A nanobody against a Cupriavidus transcriptional regulator

Our target is a transcriptional regulator from Cupriavidus: MEDQTPAEEPGAEDMDPAVAGILQVLWTASQETDGKRWSLARISKRAGVQMSVLRRVLTQLEQLELAETTMDEEGRGTAHLTEEGEALCAELFDGQASQLTRH

Our starting nanobody, numbered sequentially rather than by an antibody scheme: QVQLQESGGGLVQAGGSLRLSCAASGRIFKNAAIGWFRQAPGKEREFVAAVHWSGGSTYNADSVKGRFTISRDNAKNTVSLQMNSLKPEDTAVYYCAAIYMFDGTTFLVYYWGQGTQVTVSS

Predicted structure:
């Protein structure tokens, strides 16, 4: 056993860090009181990822029907979780509440 | 929330066989897989095998191909790992896991079972 990408500890610790971080930011946005959609720039900054990484992950999440994005003509876009995406994030992040702080 | 319960572990002589079972309850996403990881004393946890919940496609680590067979029982919400030709190096705690598959190689584990001990004596 060594040197491969081995399984780590229980919970969400085996998640791809960029995917996990973006999902957590989208989950945070979905928990805001007004359900306001966040801009891609805000998501990128909060998740600590470059825009190119964010766009790639969002494309994948959209294909899996976990997230949706829209773009205006000025290149400004927003993203949010779908119903299925919220269910997954609840498993990932609320299920960890007994083991980890959500913030 | 998903819950997973492993069973079937135990002590077996080298060359022998064991069958592990993982009973799943709660929400299991259509794109999810259920599988096993194992951790030997002092070693990192490693992937063993997984099966897609919806489509039945399977994945096996190279170290267990030809010896271990993963399967899903459609009627019982269980996933089983048939382990044949066991070797002392297969000795480990085996954990059932719920996995969300993004593509054929990218996944997120979102739930771990408590584990079941498998010990293979020479």
């Amino acid at each position: 056993m060594e040197d491969q990408t081995p399984a780590e500890e229980p919970g969400a610790e085996d998640m791809d860090p960029a995917v996990a971080g973006i999902l957590q930011v989208l989950w945070t946005a979905s928990q805001e009181t007004d359900g306001k959609r966040w801009s891609l720039a805000r998501i990128s900054k909060r998740a600590g990822v470059q825009m190119s990484v964010l766009r790639r992950v969002l494309t994948q999440l959209e294909q899996l029907e976990l997230a949706e994005t829209t773009m205006d003509e000025e290149g400004r876009g927003t993203a949010h979780l779908t119903e299925e995406g919220e269910a997954l994030c609840a498993e990932l992040f609320d299920g960890q509440a007994s083991q980890l702080t959500r913030h | 929330q998903v819950q997973l319960q492993e069973s079937g572990g135990g002590l077996v002589q080298a060359g022998g066989s064991l069958r592990l079972s993982c009973a799943a309850s709660g929400r299991i996403f259509k794109n999810a897989a259920i599988g096993w990881f194992r951790q030997a004393p002092g070693k990192e946890r490693e992937f063993v095998a997984a099966v897609h919940w919806s489509g039945g496609s399977t994945y096996n680590a190279d170290s267990v191909k030809g010896r271990f067979t993963i399967s899903r029982d459609n009627a019982k919400n269980t996933v089983s790992l048939q382990m044949n030709s066991l070797k002392p190096e297969d000795t480990a705690v085996y954990y059932c896991a719920a996995i969300y598959m993004f593509d054929g190689t990218t996944f997120l584990v979102y739930y771990w079972g408590q584990g079941t001990q498998v010990t293979v004596s020479s």

Every structure and binding effect here is a computed prediction, and none has been measured.

1. Carrying Phe29→Ile, Leu108→Gly and Tyr110→Glu, the binder is predicted to attach far less firmly. No reliable pose emerges, so consider what we give up. In CDR1, Phe29 lies against target Glu84, Ala87, Leu88 and Glu91. In CDR3, Leu108 covers target Met15 and Leu92, and Tyr110 covers Glu91 and Leu92. Glycine strips away a hydrophobic side chain and glutamate brings like charges together; either could hurt.

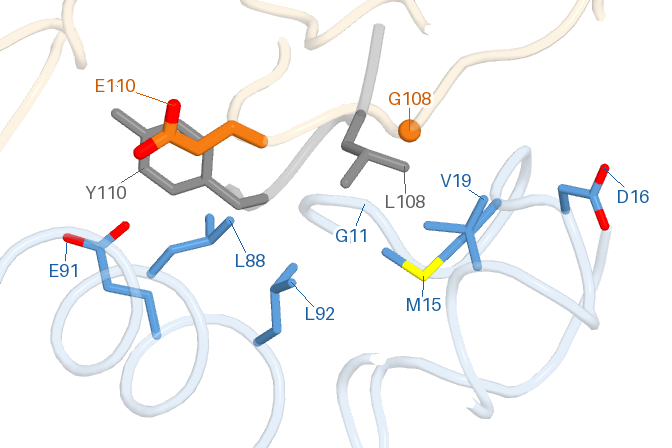
Tyr110→Glu and Leu108→Gly near target Met15, Glu91 and Leu92, with old side chains gray, new ones orange and target residues blue. Each close-up shows one of several predicted models, with close polar atoms joined by dashes; the text follows the consensus of the predictions, so the two can differ.

2. Owing to Arg27→Pro and Leu108→Pro, the modelled complex weakens. This candidate's position on the target is also uncertain. We lose the CDR1 arginine that rests on target Ala87, along with the leucine in CDR3. Proline restricts the backbone and cannot donate a backbone hydrogen bond, so either loop may be distorted.

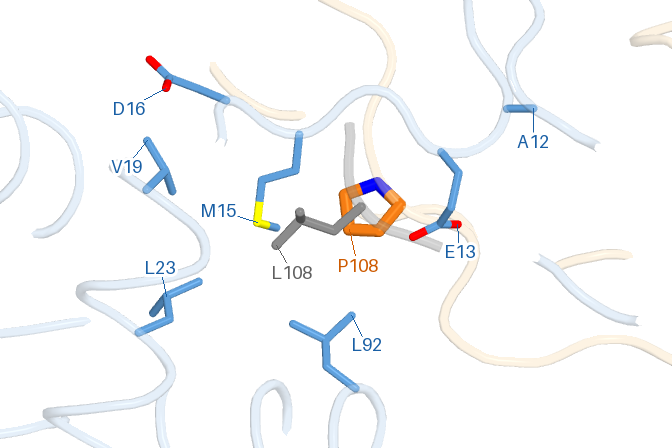
Leu108→Pro beside target Met15, Val19 and Leu92.

3. For Arg27→Tyr, Phe29→Asp and Tyr110→Met, the predicted result is a loss of binding relative to the starting design. Without a trustworthy pose, we can only reason from the old contacts. Aspartate puts a negative charge where a ring sat between target Glu84 and Glu91, a plausible mismatch, though the other swaps may contribute.

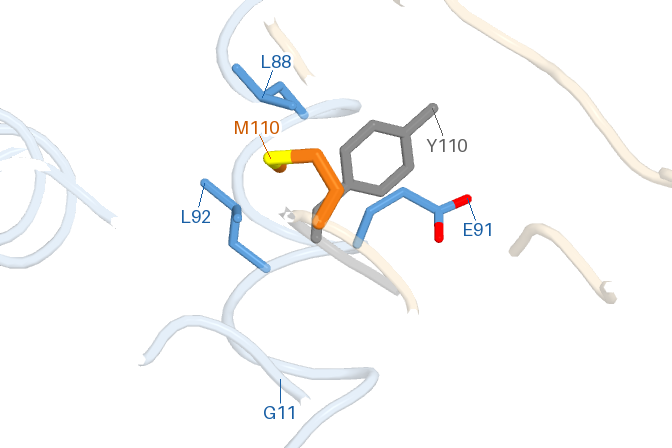
Tyr110→Met near target Leu88, Glu91 and Leu92, with the variant laid onto the earlier pose.

4. Under Arg27→Ser, Leu108→Asn and Val109→His, the interface is expected to become weaker. Again the binder finds no convincing placement. Val109 only grazes target Met15 and Leu92, whereas Leu108 presses against them, so I suspect the polar asparagine on that greasy surface. The starting design remains the current lead.

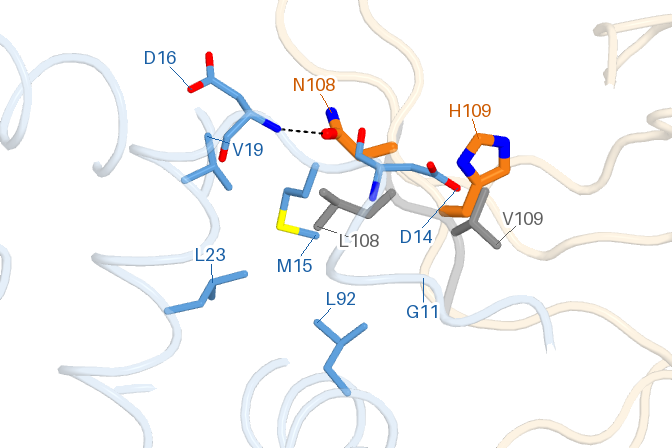
Leu108→Asn and Val109→His near target Met15 and Leu92.

5. Tyr100→Phe on the target: a predicted improvement. This CDR3 ring keeps target Leu66 and Leu88 and, as the pose shifts, reaches Leu64 too. Binder Arg27 also gains a salt bridge to target Glu84. We have removed just a hydroxyl, which suggests that this cluster of leucines prefers a wholly nonpolar ring. This candidate becomes the current lead.

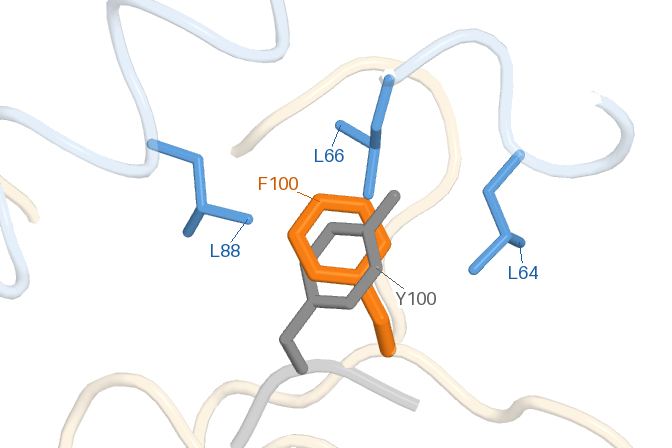
Tyr100→Phe among target Leu64, Leu66 and Leu88.

6. With Phe29→Leu and Asp103→Thr, the binder should attach more firmly, according to the prediction. Leu29 keeps target Ala87 and Leu88 but lets go of Glu84 and Glu91. In CDR3, Thr103 only brushes target Gln60, to which the aspartate hydrogen-bonded. The binder shifts, and its Trp112 leaves target Pro10. These thinner contacts do not explain the gain, though leucine may fit the helix more comfortably. We carry both swaps forward.

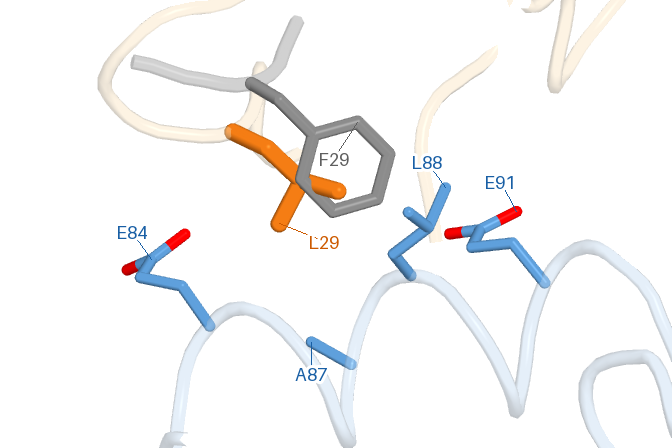
Phe29→Leu against target Glu84, Ala87, Leu88 and Glu91.

7. With Arg27→Tyr, Lys30→His and Met101→Phe, the computed complex weakens. In the current lead, Arg27 and Lys30 of CDR1 form salt bridges to target Glu84 and Glu65, respectively. Their replacements offer hydrogen bonds instead, while CDR3 position 101 skims target Leu64 with either side chain. Losing two positive charges beside an acidic surface is the likeliest cost.

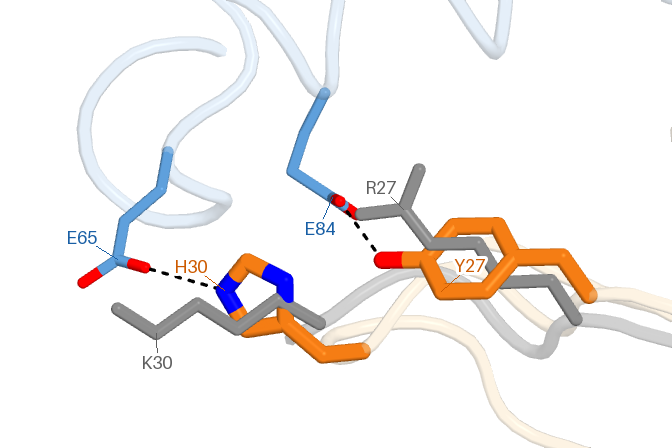
Lys30→His and Arg27→Tyr beside target Glu65 and Glu84.

8. For Phe107→Trp, predicted binding comes out about level with the current lead. This CDR3 phenylalanine only grazes target Asp14 and Met15, and tryptophan makes no lasting contact, although binder Thr103 picks up a hydrogen bond to target Gln60. Extra ring area apparently buys little at the fringe, and we keep phenylalanine.

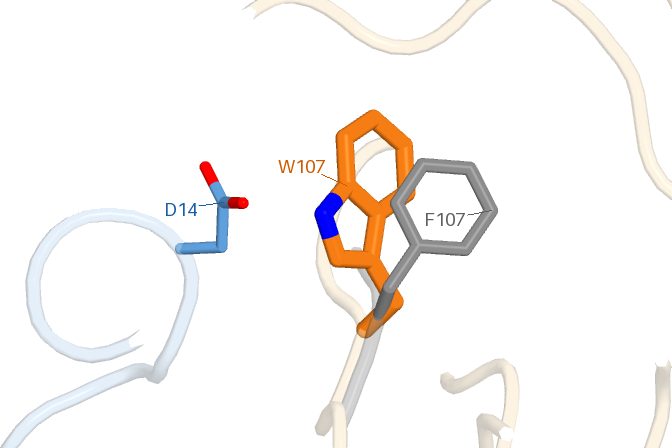
Phe107→Trp near target Asp14.

9. Under Phe100→Leu, Phe102→Leu and Val109→Leu, all in CDR3, the modelled interface becomes weaker. Position 100 loses target Leu66. Phe102 sits against target Val19, Gln60, Leu61 and Leu64, where leucine makes only glancing contact, and position 109 comes off target Asp14. The shifted pose adds a salt bridge from binder Arg45 to Asp14, but that seems not to repay the lost packing.

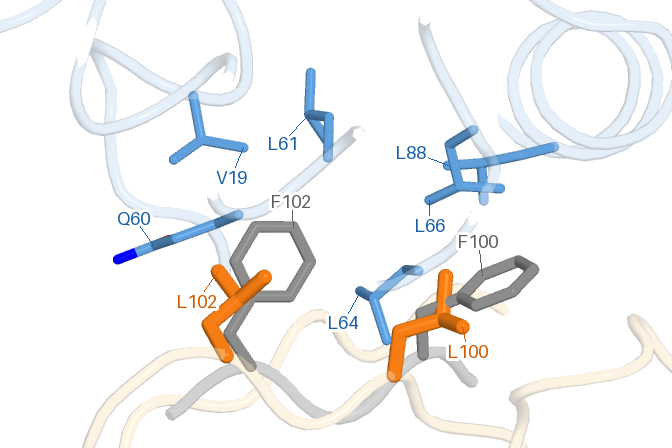
Phe102→Leu and Phe100→Leu near target Val19, Leu61, Leu64, Leu66 and Leu88.

10. Leu29→Ser with Asn31→Tyr: probably a severe impairment of predicted binding. No dependable pose remains. In the current lead, Asn31 of CDR1 rests on target Leu64 and hydrogen-bonds to its backbone. A bulky tyrosine may not fit there, while serine is probably too small and polar to cover target Ala87 and Leu88 as Leu29 does.

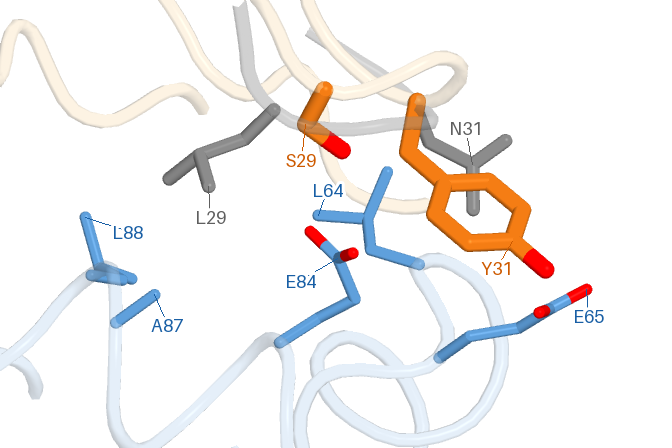
Asn31→Tyr and Leu29→Ser near target Leu64, Ala87 and Leu88, with the variant laid onto the earlier pose.

11. Carrying Asn31→Gly, Met101→Tyr and Thr103→Glu, the binder is expected to hold less firmly. Glu103 gains packing and a backbone hydrogen bond with target Gln60, and Tyr101 remains marginal at target Leu64. But Gly31 gives up both of the asparagine's interactions with Leu64, which may outweigh the new contact.

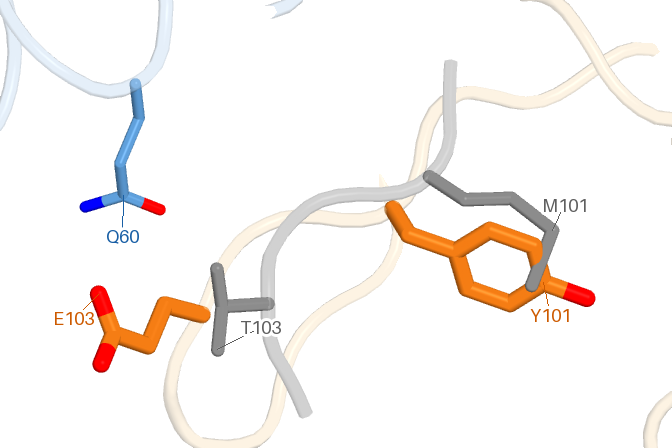
Thr103→Glu and Met101→Tyr, with target Gln60.

12. Owing to Val109→Leu alone, the predicted complex weakens. Valine rests against target Asp14; leucine loses that contact and merely brushes target Leu92 as the binder shifts. Notice that both side chains are hydrophobic, so shape seems to matter: valine, branched close to the backbone, may support this stretch of CDR3 better.

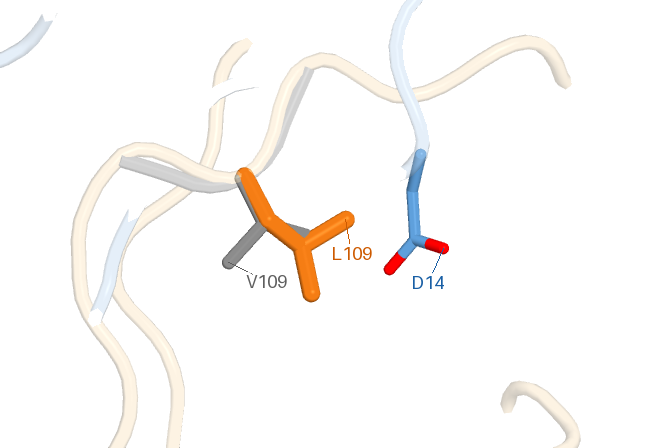
Val109→Leu near target Asp14, with the old binder laid onto the new pose.

13. For Phe100→Ile, Leu108→Gly and Tyr110→Phe, we get a large predicted loss of binding against the current lead. The model cannot place this candidate with confidence. All three original side chains meet target Leu88, and between them they also cover Met15, Leu64, Leu66, Glu91 and Leu92. Shrinking them together probably hollows out the hydrophobic core, though we cannot apportion the blame.

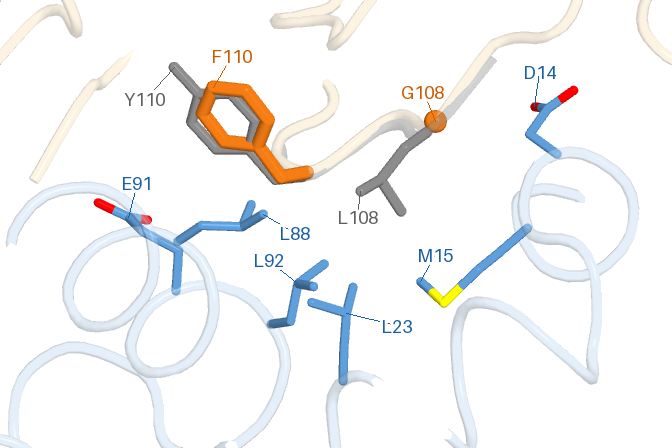
Leu108→Gly and Tyr110→Phe near target Met15, Leu88 and Leu92, with the variant laid onto the earlier pose.

14. Under Leu29→Phe and Phe100→Tyr, the interface is predicted to become much weaker. These restore two starting residues. Phe29 regains target Glu84 and Glu91, and Tyr100 hydrogen-bonds to Glu84. But the binder moves: its Arg27 loses the salt bridge to Glu84, its Phe102 leaves Gln60, and its Leu108 leaves Leu88. Since Thr103 is still present, I infer that Leu29 and Phe100 together matter more than that threonine.

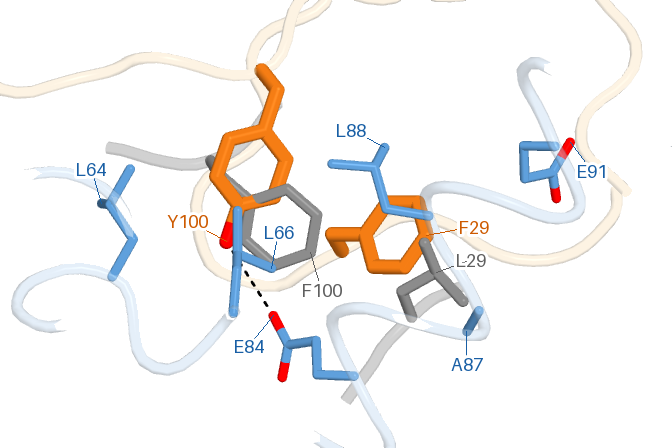
Phe100→Tyr and Leu29→Phe near target Leu66, Glu84, Leu88 and Glu91.

15. Ile99→Leu, Phe102→Tyr and Thr103→Asp in CDR3: an expected improvement in binding. Neither Leu99 nor Asp103 holds a steady contact. Tyr102 leaves target Val19, Gln60, Leu61 and Leu64 for Gln63, a more polar neighbour that may suit its hydroxyl. CDR1 resettles, with Leu29 reaching target Glu91 and Asn31 trading its hydrogen bond to Leu64 for a backbone one with Glu84. The salt bridges from binder Arg27 and Lys30 both disappear, so the contacts offer no simple explanation. All three swaps enter the current lead.

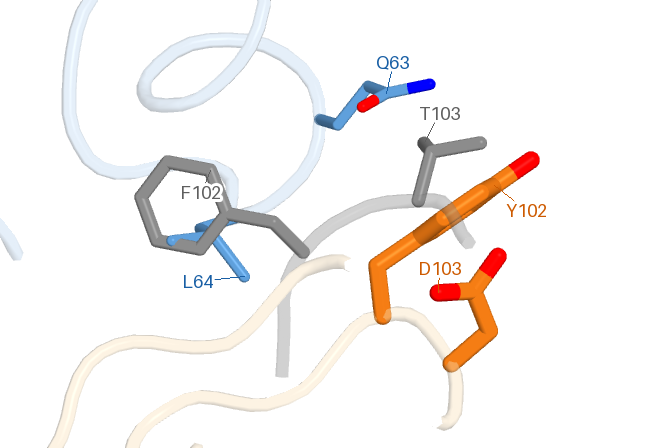
Phe102→Tyr and Thr103→Asp near target Gln63 and Leu64, with the old binder laid onto the new pose.

16. With Phe100→Tyr and Tyr110→Arg, the binder is computed to attach far less firmly. Tyr100 keeps the same neighbours, while Arg110 stays on target Leu88 and adds a salt bridge to Glu91. Yet the pose shifts, pulling binder Leu29 off target Ala87 and Glu91 and breaking binder Asn31's backbone hydrogen bond with Glu84. The new charge pair seems a poor trade for a well-seated CDR1.

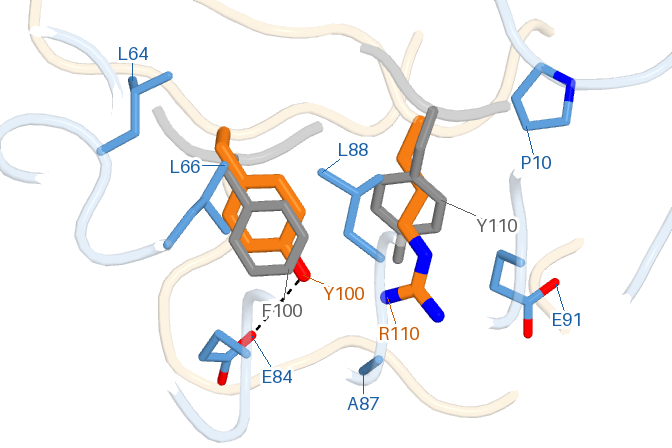
Phe100→Tyr and Tyr110→Arg near target Leu64, Leu66, Leu88 and Glu91.

17. Owing to Phe107→Trp and Tyr111→His, the modelled complex weakens sharply. Trp107 settles on target Pro10, where phenylalanine only skimmed Leu64. His111, at the end of CDR3, hydrogen-bonds to target Glu91, where tyrosine had no stable partner. Binder Gln1, Val2 and Arg27 gain contacts too, but its Leu29 loses Glu91 and its Asn31 loses Glu84. The tryptophan was neutral earlier, but in another pose, so we cannot single out the histidine.

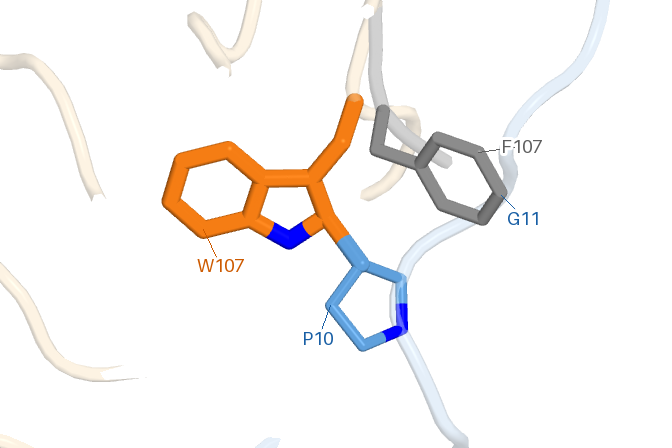
Phe107→Trp near target Pro10 and Gly11, with the old binder laid onto the new pose.

18. For Leu29→Phe, Ser54→Arg and Phe100→Leu, predicted binding falls far below the current lead. The binder adopts a different pose. Phe29 has no consistent contact, and Leu100 keeps only target Leu66, losing Leu64, Glu84 and Leu88. Position 54, in CDR2, has no steady partner before or after. Disturbing both anchors around target Leu88 plausibly unseats the binder.

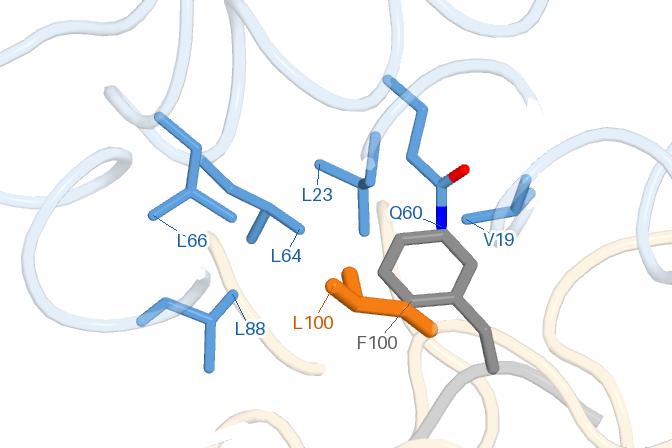
Phe100→Leu near target Leu64, Leu66 and Leu88, with the old binder laid onto the new pose.

19. Under Leu29→Ser and Tyr110→Ser, the interface is expected to become far weaker. No credible pose is found. Both original side chains rest on target Leu88, with Leu29 also covering Ala87 and Glu91, and two small polar serines would probably leave that patch bare.

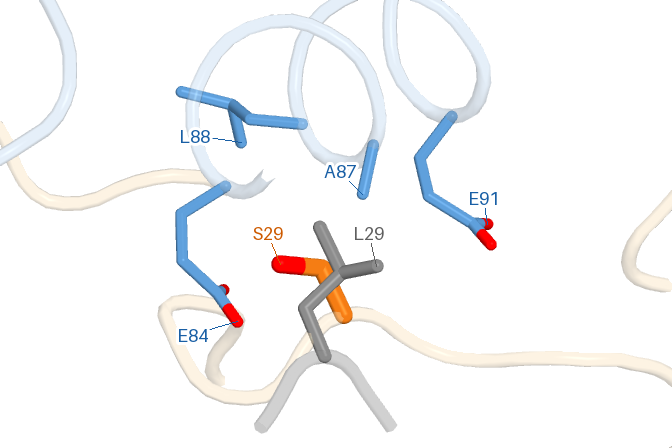
Leu29→Ser near target Glu84, Ala87, Leu88 and Glu91.

The best design overall is candidate 15, with a confidently modelled interface and predicted binding far better than the start. It carries Phe29→Leu, Ile99→Leu, Tyr100→Phe and Phe102→Tyr, with position 103 back to aspartate.

Its sequence is: QVQLQESGGGLVQAGGSLRLSCAASGRILKNAAIGWFRQAPGKEREFVAAVHWSGGSTYNADSVKGRFTISRDNAKNTVSLQMNSLKPEDTAVYYCAALFMYDGTTFLVYYWGQGTQVTVSS

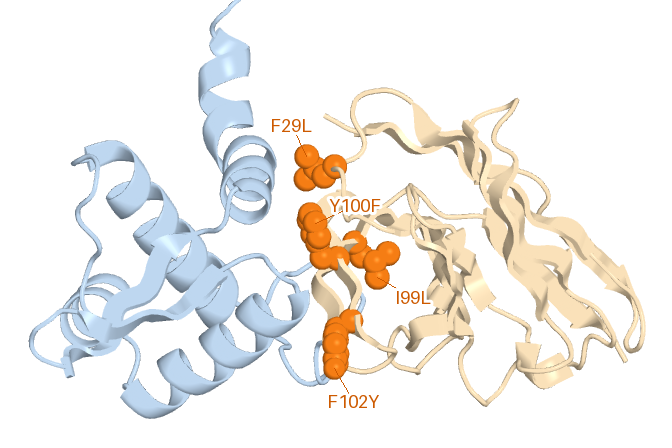
The whole final complex, with the target pale blue, the binder pale orange and side chains that differ from the start as orange spheres.

So what does this target want? The predictions favor hydrophobic cover for its Leu64, Leu66 and Leu88. On the binder, that means phenylalanine at 100 across all three, leucine at 29 against Ala87, Leu88 and Glu91, and tyrosine at 110 on Leu88. Binder Leu108 extends the cover to target Met15 and Val19. At the polar rim, binder Lys30 and Asn31 make backbone hydrogen bonds with target Glu84, binder Tyr102 meets Gln63, and binder Thr106 lies against Gln60, Gln63 and Leu64.

The predictions disfavor tyrosine at binder position 100 and leucine at 109, each tested alone. From combined swaps, and so less certainly, they discourage small, polar or charged replacements at 29, 108 and 110, and aliphatic ones at 100. They also caution against chasing an extra salt bridge or hydrogen bond when it displaces the packing around target Leu88.